The target is the lipoyl-binding domain of the dihydrolipoyllysine-residue succinyltransferase component of the 2-oxoglutarate dehydrogenase complex from Rickettsia felis.

Target sequence: SVKIIVPSLGESVTEATIAKWYKKEGDPVKTDELLLEIETEKVTLEVNAPCDGTIGKISKTDGANVAVGEEIGEIN

Starting antibody Fv, numbered sequentially along each chain: VH: EVQLVESGGGLVQPGGSLRLSCAASGFSVLDYALHWVRQAPGKGLEWVAYINARQHVRSYADSVKGRFTISADTSKNTAYLQMNSLRAEDTAVYYCARDLWMSKSAGDRHYWGQGTLVTVSS VL: DIQMTQSPSSLSASVGDRVTITCRASQSVDDYLAWYQQKPGKAPKLLIYSASSLYSGVPSRFSGSGSGTDFTLTISSLQPEDFATYYCQQYYYLPLTFGQGTKVEIK

All structures and changes in binding described here are computed predictions, not laboratory measurements.

Step 1 makes the mutation heavy Y50K in the starting design, the first baseline. With it applied, predicted binding is greatly reduced. The tyrosine, in CDR-H2, rests against target L45, whereas the lysine variant cannot be placed reliably on the target. A charged side chain is probably a poor substitute for an aromatic ring beside a leucine.

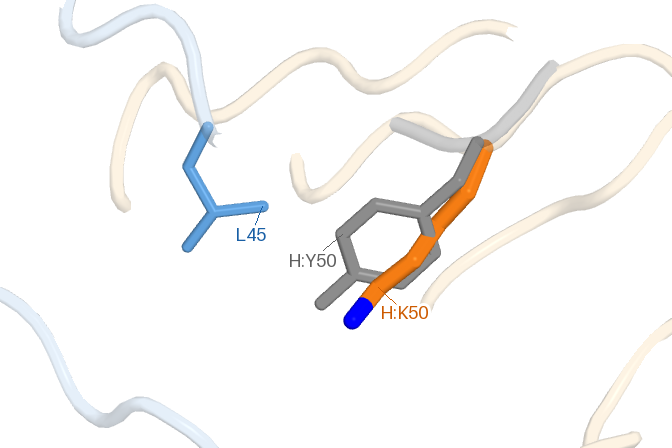
Heavy Y50K laid onto the earlier pose near target L45, with the old side chain gray, the new one orange and the target blue. Dashes in these pictures mark polar contacts in a single prediction; a bond that most other predictions lack is treated as absent in the text.

Step 2 is heavy S59F, also in CDR-H2. Should it be adopted, the target is expected to be held far more weakly. The serine hydrogen-bonds to the backbone of target T44, and no dependable binding arrangement emerges with phenylalanine. The ring may be too bulky for a site so close to the target's strand.

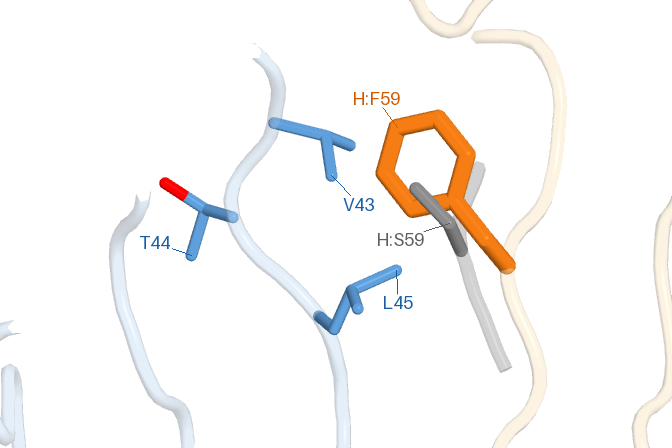
Heavy S59F with target V43, T44 and L45.

In step 3, heavy R58T leaves the antibody a much weaker binder in the prediction. This CDR-H2 arginine pairs backbone to backbone with target E46. Threonine could in principle do the same, yet the variant has no convincing docked structure. The side chain seems to matter in a way that this contact does not explain, and the starting design remains the baseline.

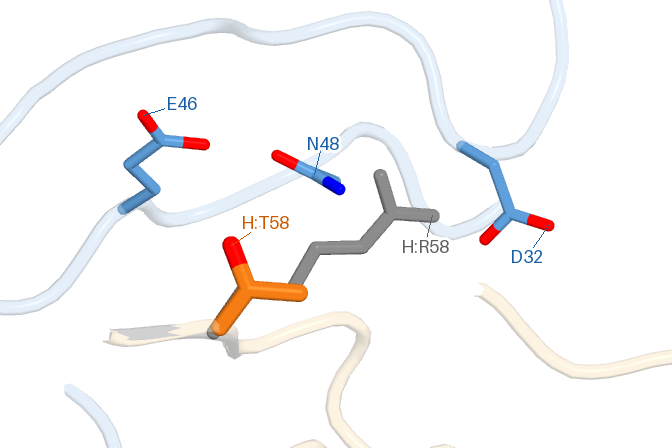
Heavy R58T laid onto the earlier pose, with target D32, E46 and N48.

Step 4 is light Y92L, in CDR-L3. Where it is made, modelled affinity climbs. The tyrosine both hydrogen-bonds to target K42 and lies against it, while leucine keeps only the packing. The hydrogen bond appears dispensable, and a smaller side chain may fit more comfortably along the lysine. Light Y92L enters the baseline.

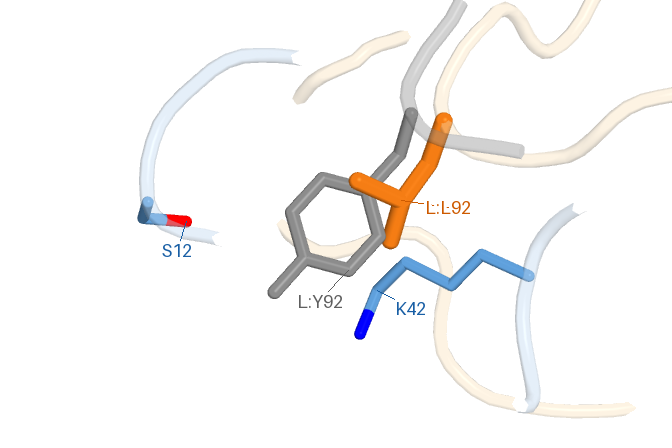
Light Y92L with target S12 and K42.

In step 5, predicted binding by the heavy H56Y variant surpasses that of the baseline. Both residues pair with the backbone of target N48 from CDR-H2 and touch target N48 and P50. Tyrosine also reaches target D32 and A49, and heavy R58 gains a salt bridge to target D32. The broader contact and the new charge pair plausibly account for the gain, and the mutation is kept.

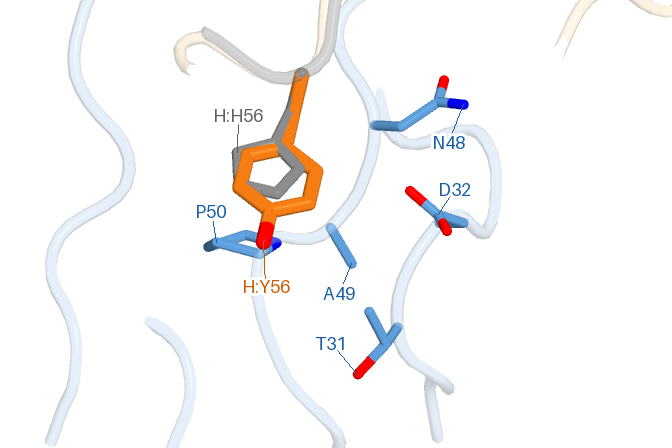
Heavy H56Y with target T31, D32, N48, A49 and P50.

Step 6 combines heavy M102G, in CDR-H3, with light L92D. With both applied, computed binding is enhanced. The methionine's packing against target G10 and E11 gives way to a backbone hydrogen bond between glycine and target E11, which heavy S103 now also touches and hydrogen-bonds. Light D92 stays against target K42 and adds a salt bridge to it.

Glycine may let the loop settle closer, and aspartate complements the lysine's charge, but their contributions cannot be separated. Both join the baseline.

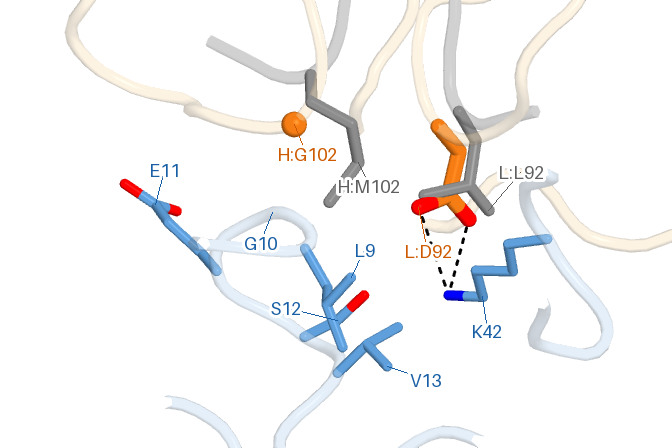
Heavy M102G and light L92D with target residues L9 to V13 and K42.

Step 7 pairs heavy V57F, in CDR-H2, with light D92E. Should they be adopted, the predicted hold on the target is far weaker. Phenylalanine keeps the valine's contacts with target P7 and L45 and adds V47, while glutamate preserves the packing and salt bridge with target K42. These contacts do not explain the drop. Either larger side chain might strain the fit, and neither is kept.

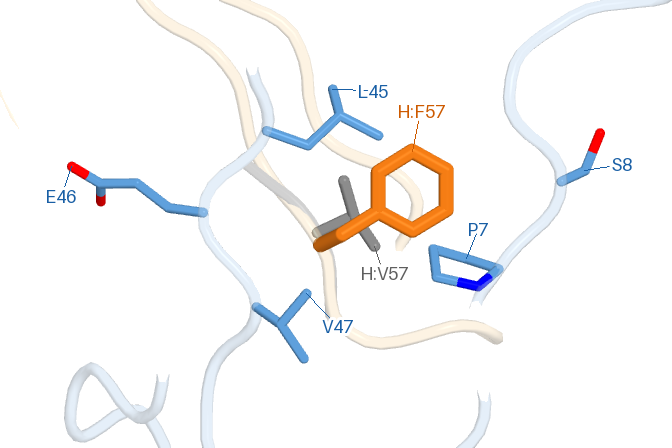
Heavy V57F with target P7, S8, L45, E46 and V47.

In step 8, heavy Y56I and heavy G102S together leave a binder that is predicted to be much weaker. The antibody shifts on the target, and neither new residue keeps a consistent contact, so the backbone bonds to target N48 and E11 disappear. Heavy S103 and K104 also lose their hydrogen bonds to target E11, and heavy Y60 comes away from target E46. The branched isoleucine or the loss of glycine's flexibility could be responsible. The baseline is unchanged.

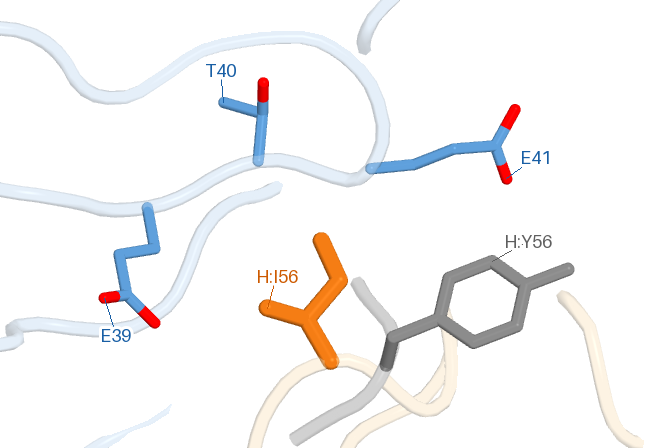
Heavy Y56I, with the old binder laid onto the new pose and target E39, T40 and E41 drawn.

Step 9 is heavy Q55H, in CDR-H2. Where it is made, predicted affinity slips. Glutamine lies against target P7 and hydrogen-bonds to the backbone of target S8, but histidine finds no lasting contact. Its shorter, stiffer side chain probably cannot reach as the amide does, and glutamine stays.

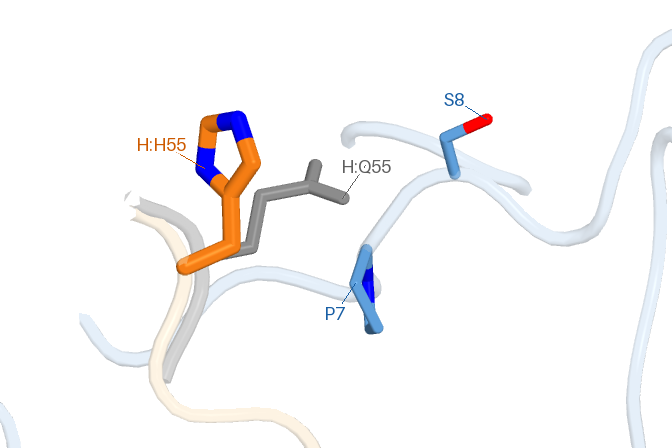
Heavy Q55H with target P7 and S8.

In step 10, modelled binding by the heavy S59A variant resembles that of the baseline. Alanine gives up the hydrogen bond to the target T44 backbone and only grazes T44 and L45, while heavy Q55 gains a hydrogen bond to target S8. Set beside the phenylalanine result, this suggests that small size matters more than the hydroxyl. The baseline keeps serine.

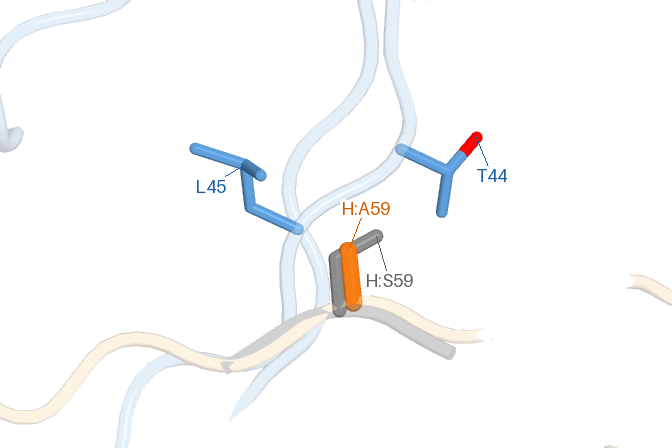
Heavy S59A with target T44 and L45.

Step 11 is heavy Y56F. With it applied, binding is expected to be maintained. Phenylalanine retains the backbone bond to target N48 and the packing along N48, A49 and P50, and it also touches target D32. The tyrosine's hydroxyl therefore seems to add little, though removing it brings no gain and tyrosine stays.

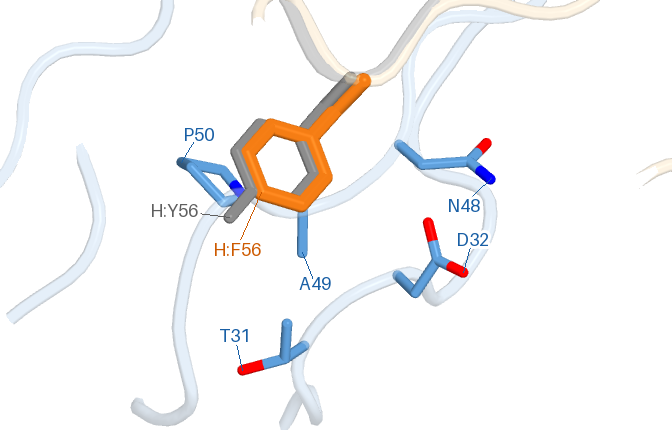
Heavy Y56F with target T31, D32, N48, A49 and P50.

Step 12 combines heavy Y56H with light Y93R, in CDR-L3. Should both be adopted, the target is predicted to be held more weakly. Histidine keeps its contacts with target N48 and P50 but loses A49. Light Y93 lies against target E41 and K42, whereas arginine loses E41 and brings a positive charge close to K42, which is likely to repel it. Heavy Y50 and V57 gain packing against target L45 and V47 respectively, but the pair is not carried forward.

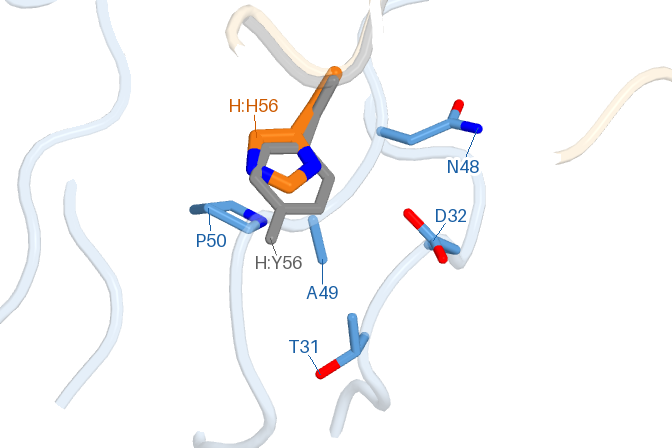
Heavy Y56H, from the double mutant, with target T31, D32, N48, A49 and P50.

In step 13, heavy Y56H alone leaves an about equally good binder in the prediction. The backbone bond to target N48 and the packing against P50 persist. Packing against target N48 and A49 is lost, while heavy R58 picks up target N48 and heavy Q55 target S8.

This points to light Y93R as the likely cause of the loss in step 12. It also suggests that tyrosine's advantage in step 5 depends on the rest of the design, which has since changed. The baseline retains tyrosine.

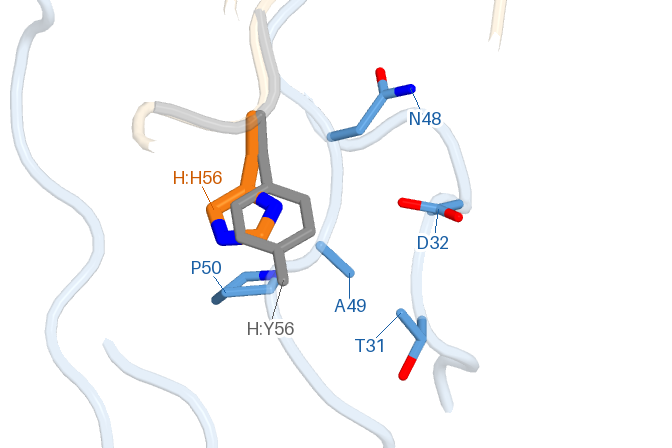
Heavy Y56H alone, with target T31, D32, N48, A49 and P50.

Step 14 is heavy Y56W. Where it is made, computed affinity is roughly preserved. Tryptophan keeps the tyrosine's contacts and extends to target T31 and D32, while light Y32, in CDR-L1, loses its hydrogen bond to target E11. The site appears to have room for a larger ring without any net benefit, and the mutation is set aside.

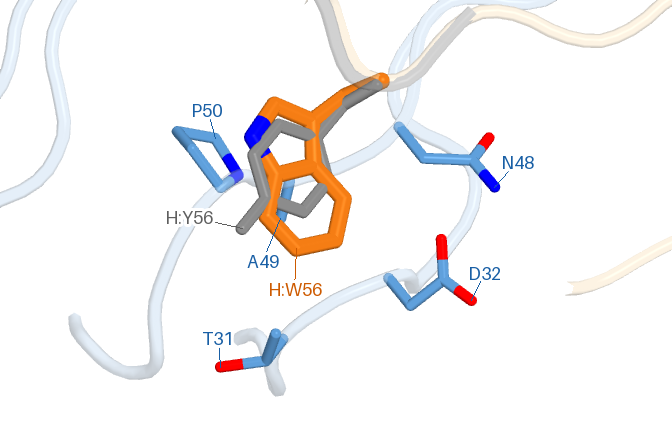
Heavy Y56W with target T31, D32, N48, A49 and P50.

In step 15, predicted binding by the light L94M variant is close to that of the baseline. Both residues, in CDR-L3, pair with the backbone of target K42 and rest against target V43, so one hydrophobic side chain seems able to stand in for the other. The hydrogen bond from light Y32 to target E11 is again lost at no evident cost. Leucine stays.

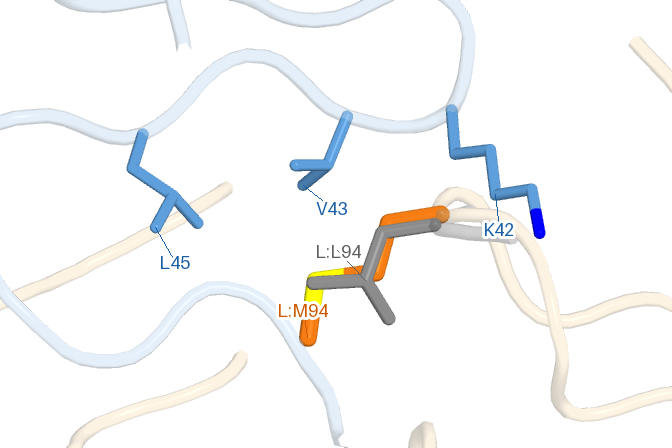
Light L94M with target K42, V43 and L45.

Step 16 is heavy S59P. With it applied, modelled binding is sharply reduced. Proline touches target L45 but forfeits the hydrogen bond to the target T44 backbone. On either side of it, heavy R58 loses its backbone pairing with target E46 and heavy Y60 loses its packing on the same residue. Proline's constrained backbone probably distorts the segment that runs along the target's strand, and serine is retained.

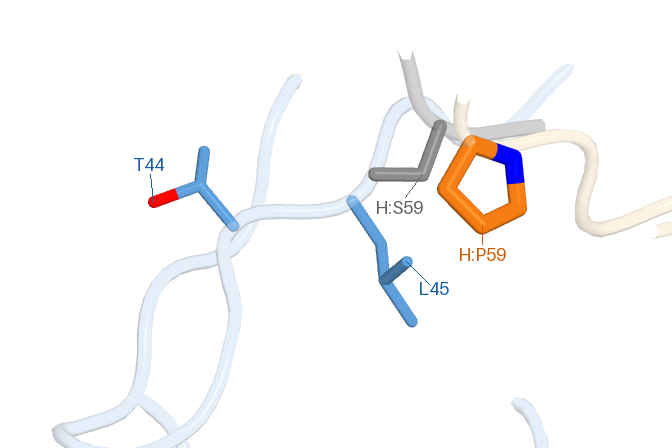
Heavy S59P with target T44 and L45.

Step 17 is heavy S103Y, in CDR-H3. Should it be adopted, the target is expected to be held about as tightly. Serine touches and hydrogen-bonds target E11, while tyrosine lies across target G10 and E11 without that bond. Elsewhere, heavy Q55 gains a hydrogen bond to target S8, heavy R58 meets target N48, and light Y32 packs against target E11. The gains and the loss may cancel, and the baseline stands.

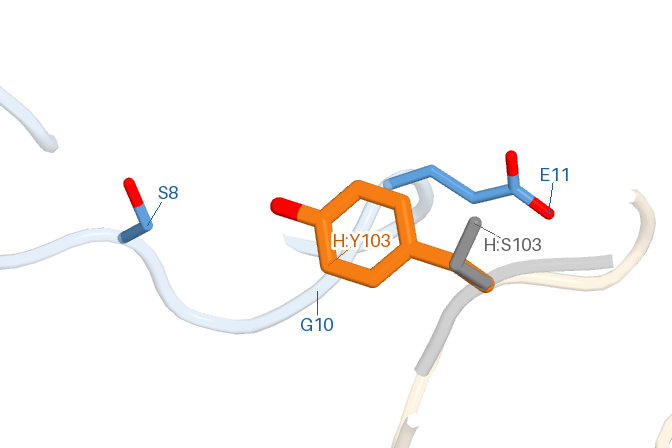
Heavy S103Y with target S8, G10 and E11.

The best design overall carries heavy H56Y, heavy M102G and light Y92D. It is predicted to bind far better than the starting design, and its interface is modelled with confidence.

Final sequence: VH: EVQLVESGGGLVQPGGSLRLSCAASGFSVLDYALHWVRQAPGKGLEWVAYINARQYVRSYADSVKGRFTISADTSKNTAYLQMNSLRAEDTAVYYCARDLWGSKSAGDRHYWGQGTLVTVSS VL: DIQMTQSPSSLSASVGDRVTITCRASQSVDDYLAWYQQKPGKAPKLLIYSASSLYSGVPSRFSGSGSGTDFTLTISSLQPEDFATYYCQQYDYLPLTFGQGTKVEIK

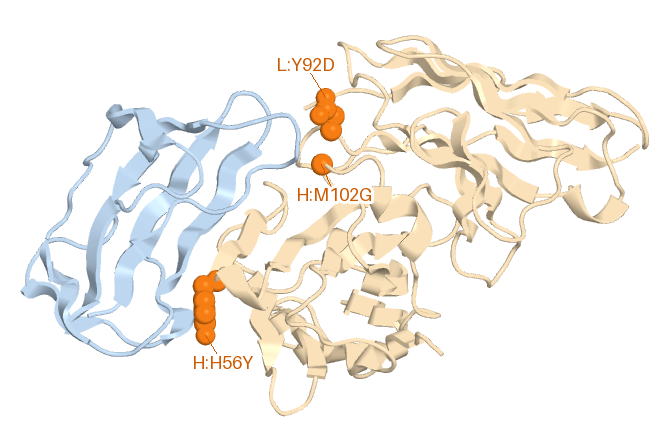
The whole final complex, with the target pale blue, the binder pale orange and the side chains that differ from the start as orange spheres.

Against this target, the predictions favor a CDR-H2 that runs along the strand from target T44 to N48, with backbone pairing at heavy 56 and 58. Heavy 56 suits an aromatic ring, with tyrosine, phenylalanine, tryptophan and histidine comparable in the final background. Heavy 55 prefers glutamine to histidine, heavy 58 prefers an arginine that can reach target D32, and heavy 59 wants a small residue such as serine or alanine. Heavy V57 and W101 cover a hydrophobic patch formed by target P7, L9, V43 and L45, although the tryptophan is never varied.

At the target's loops, the favored combination is glycine at heavy 102, bonded to the target E11 backbone, with aspartate at light 92, paired with target K42. Tyrosine suits light 93, leucine or methionine suits light 94, and heavy 103 accepts serine or tyrosine.

The predictions argue against lysine at heavy 50, threonine at heavy 58, phenylalanine or proline at heavy 59, and probably positive charge at light 93. They also disfavor heavy V57F with light D92E, and heavy Y56I with heavy G102S, both of which are tested only as pairs.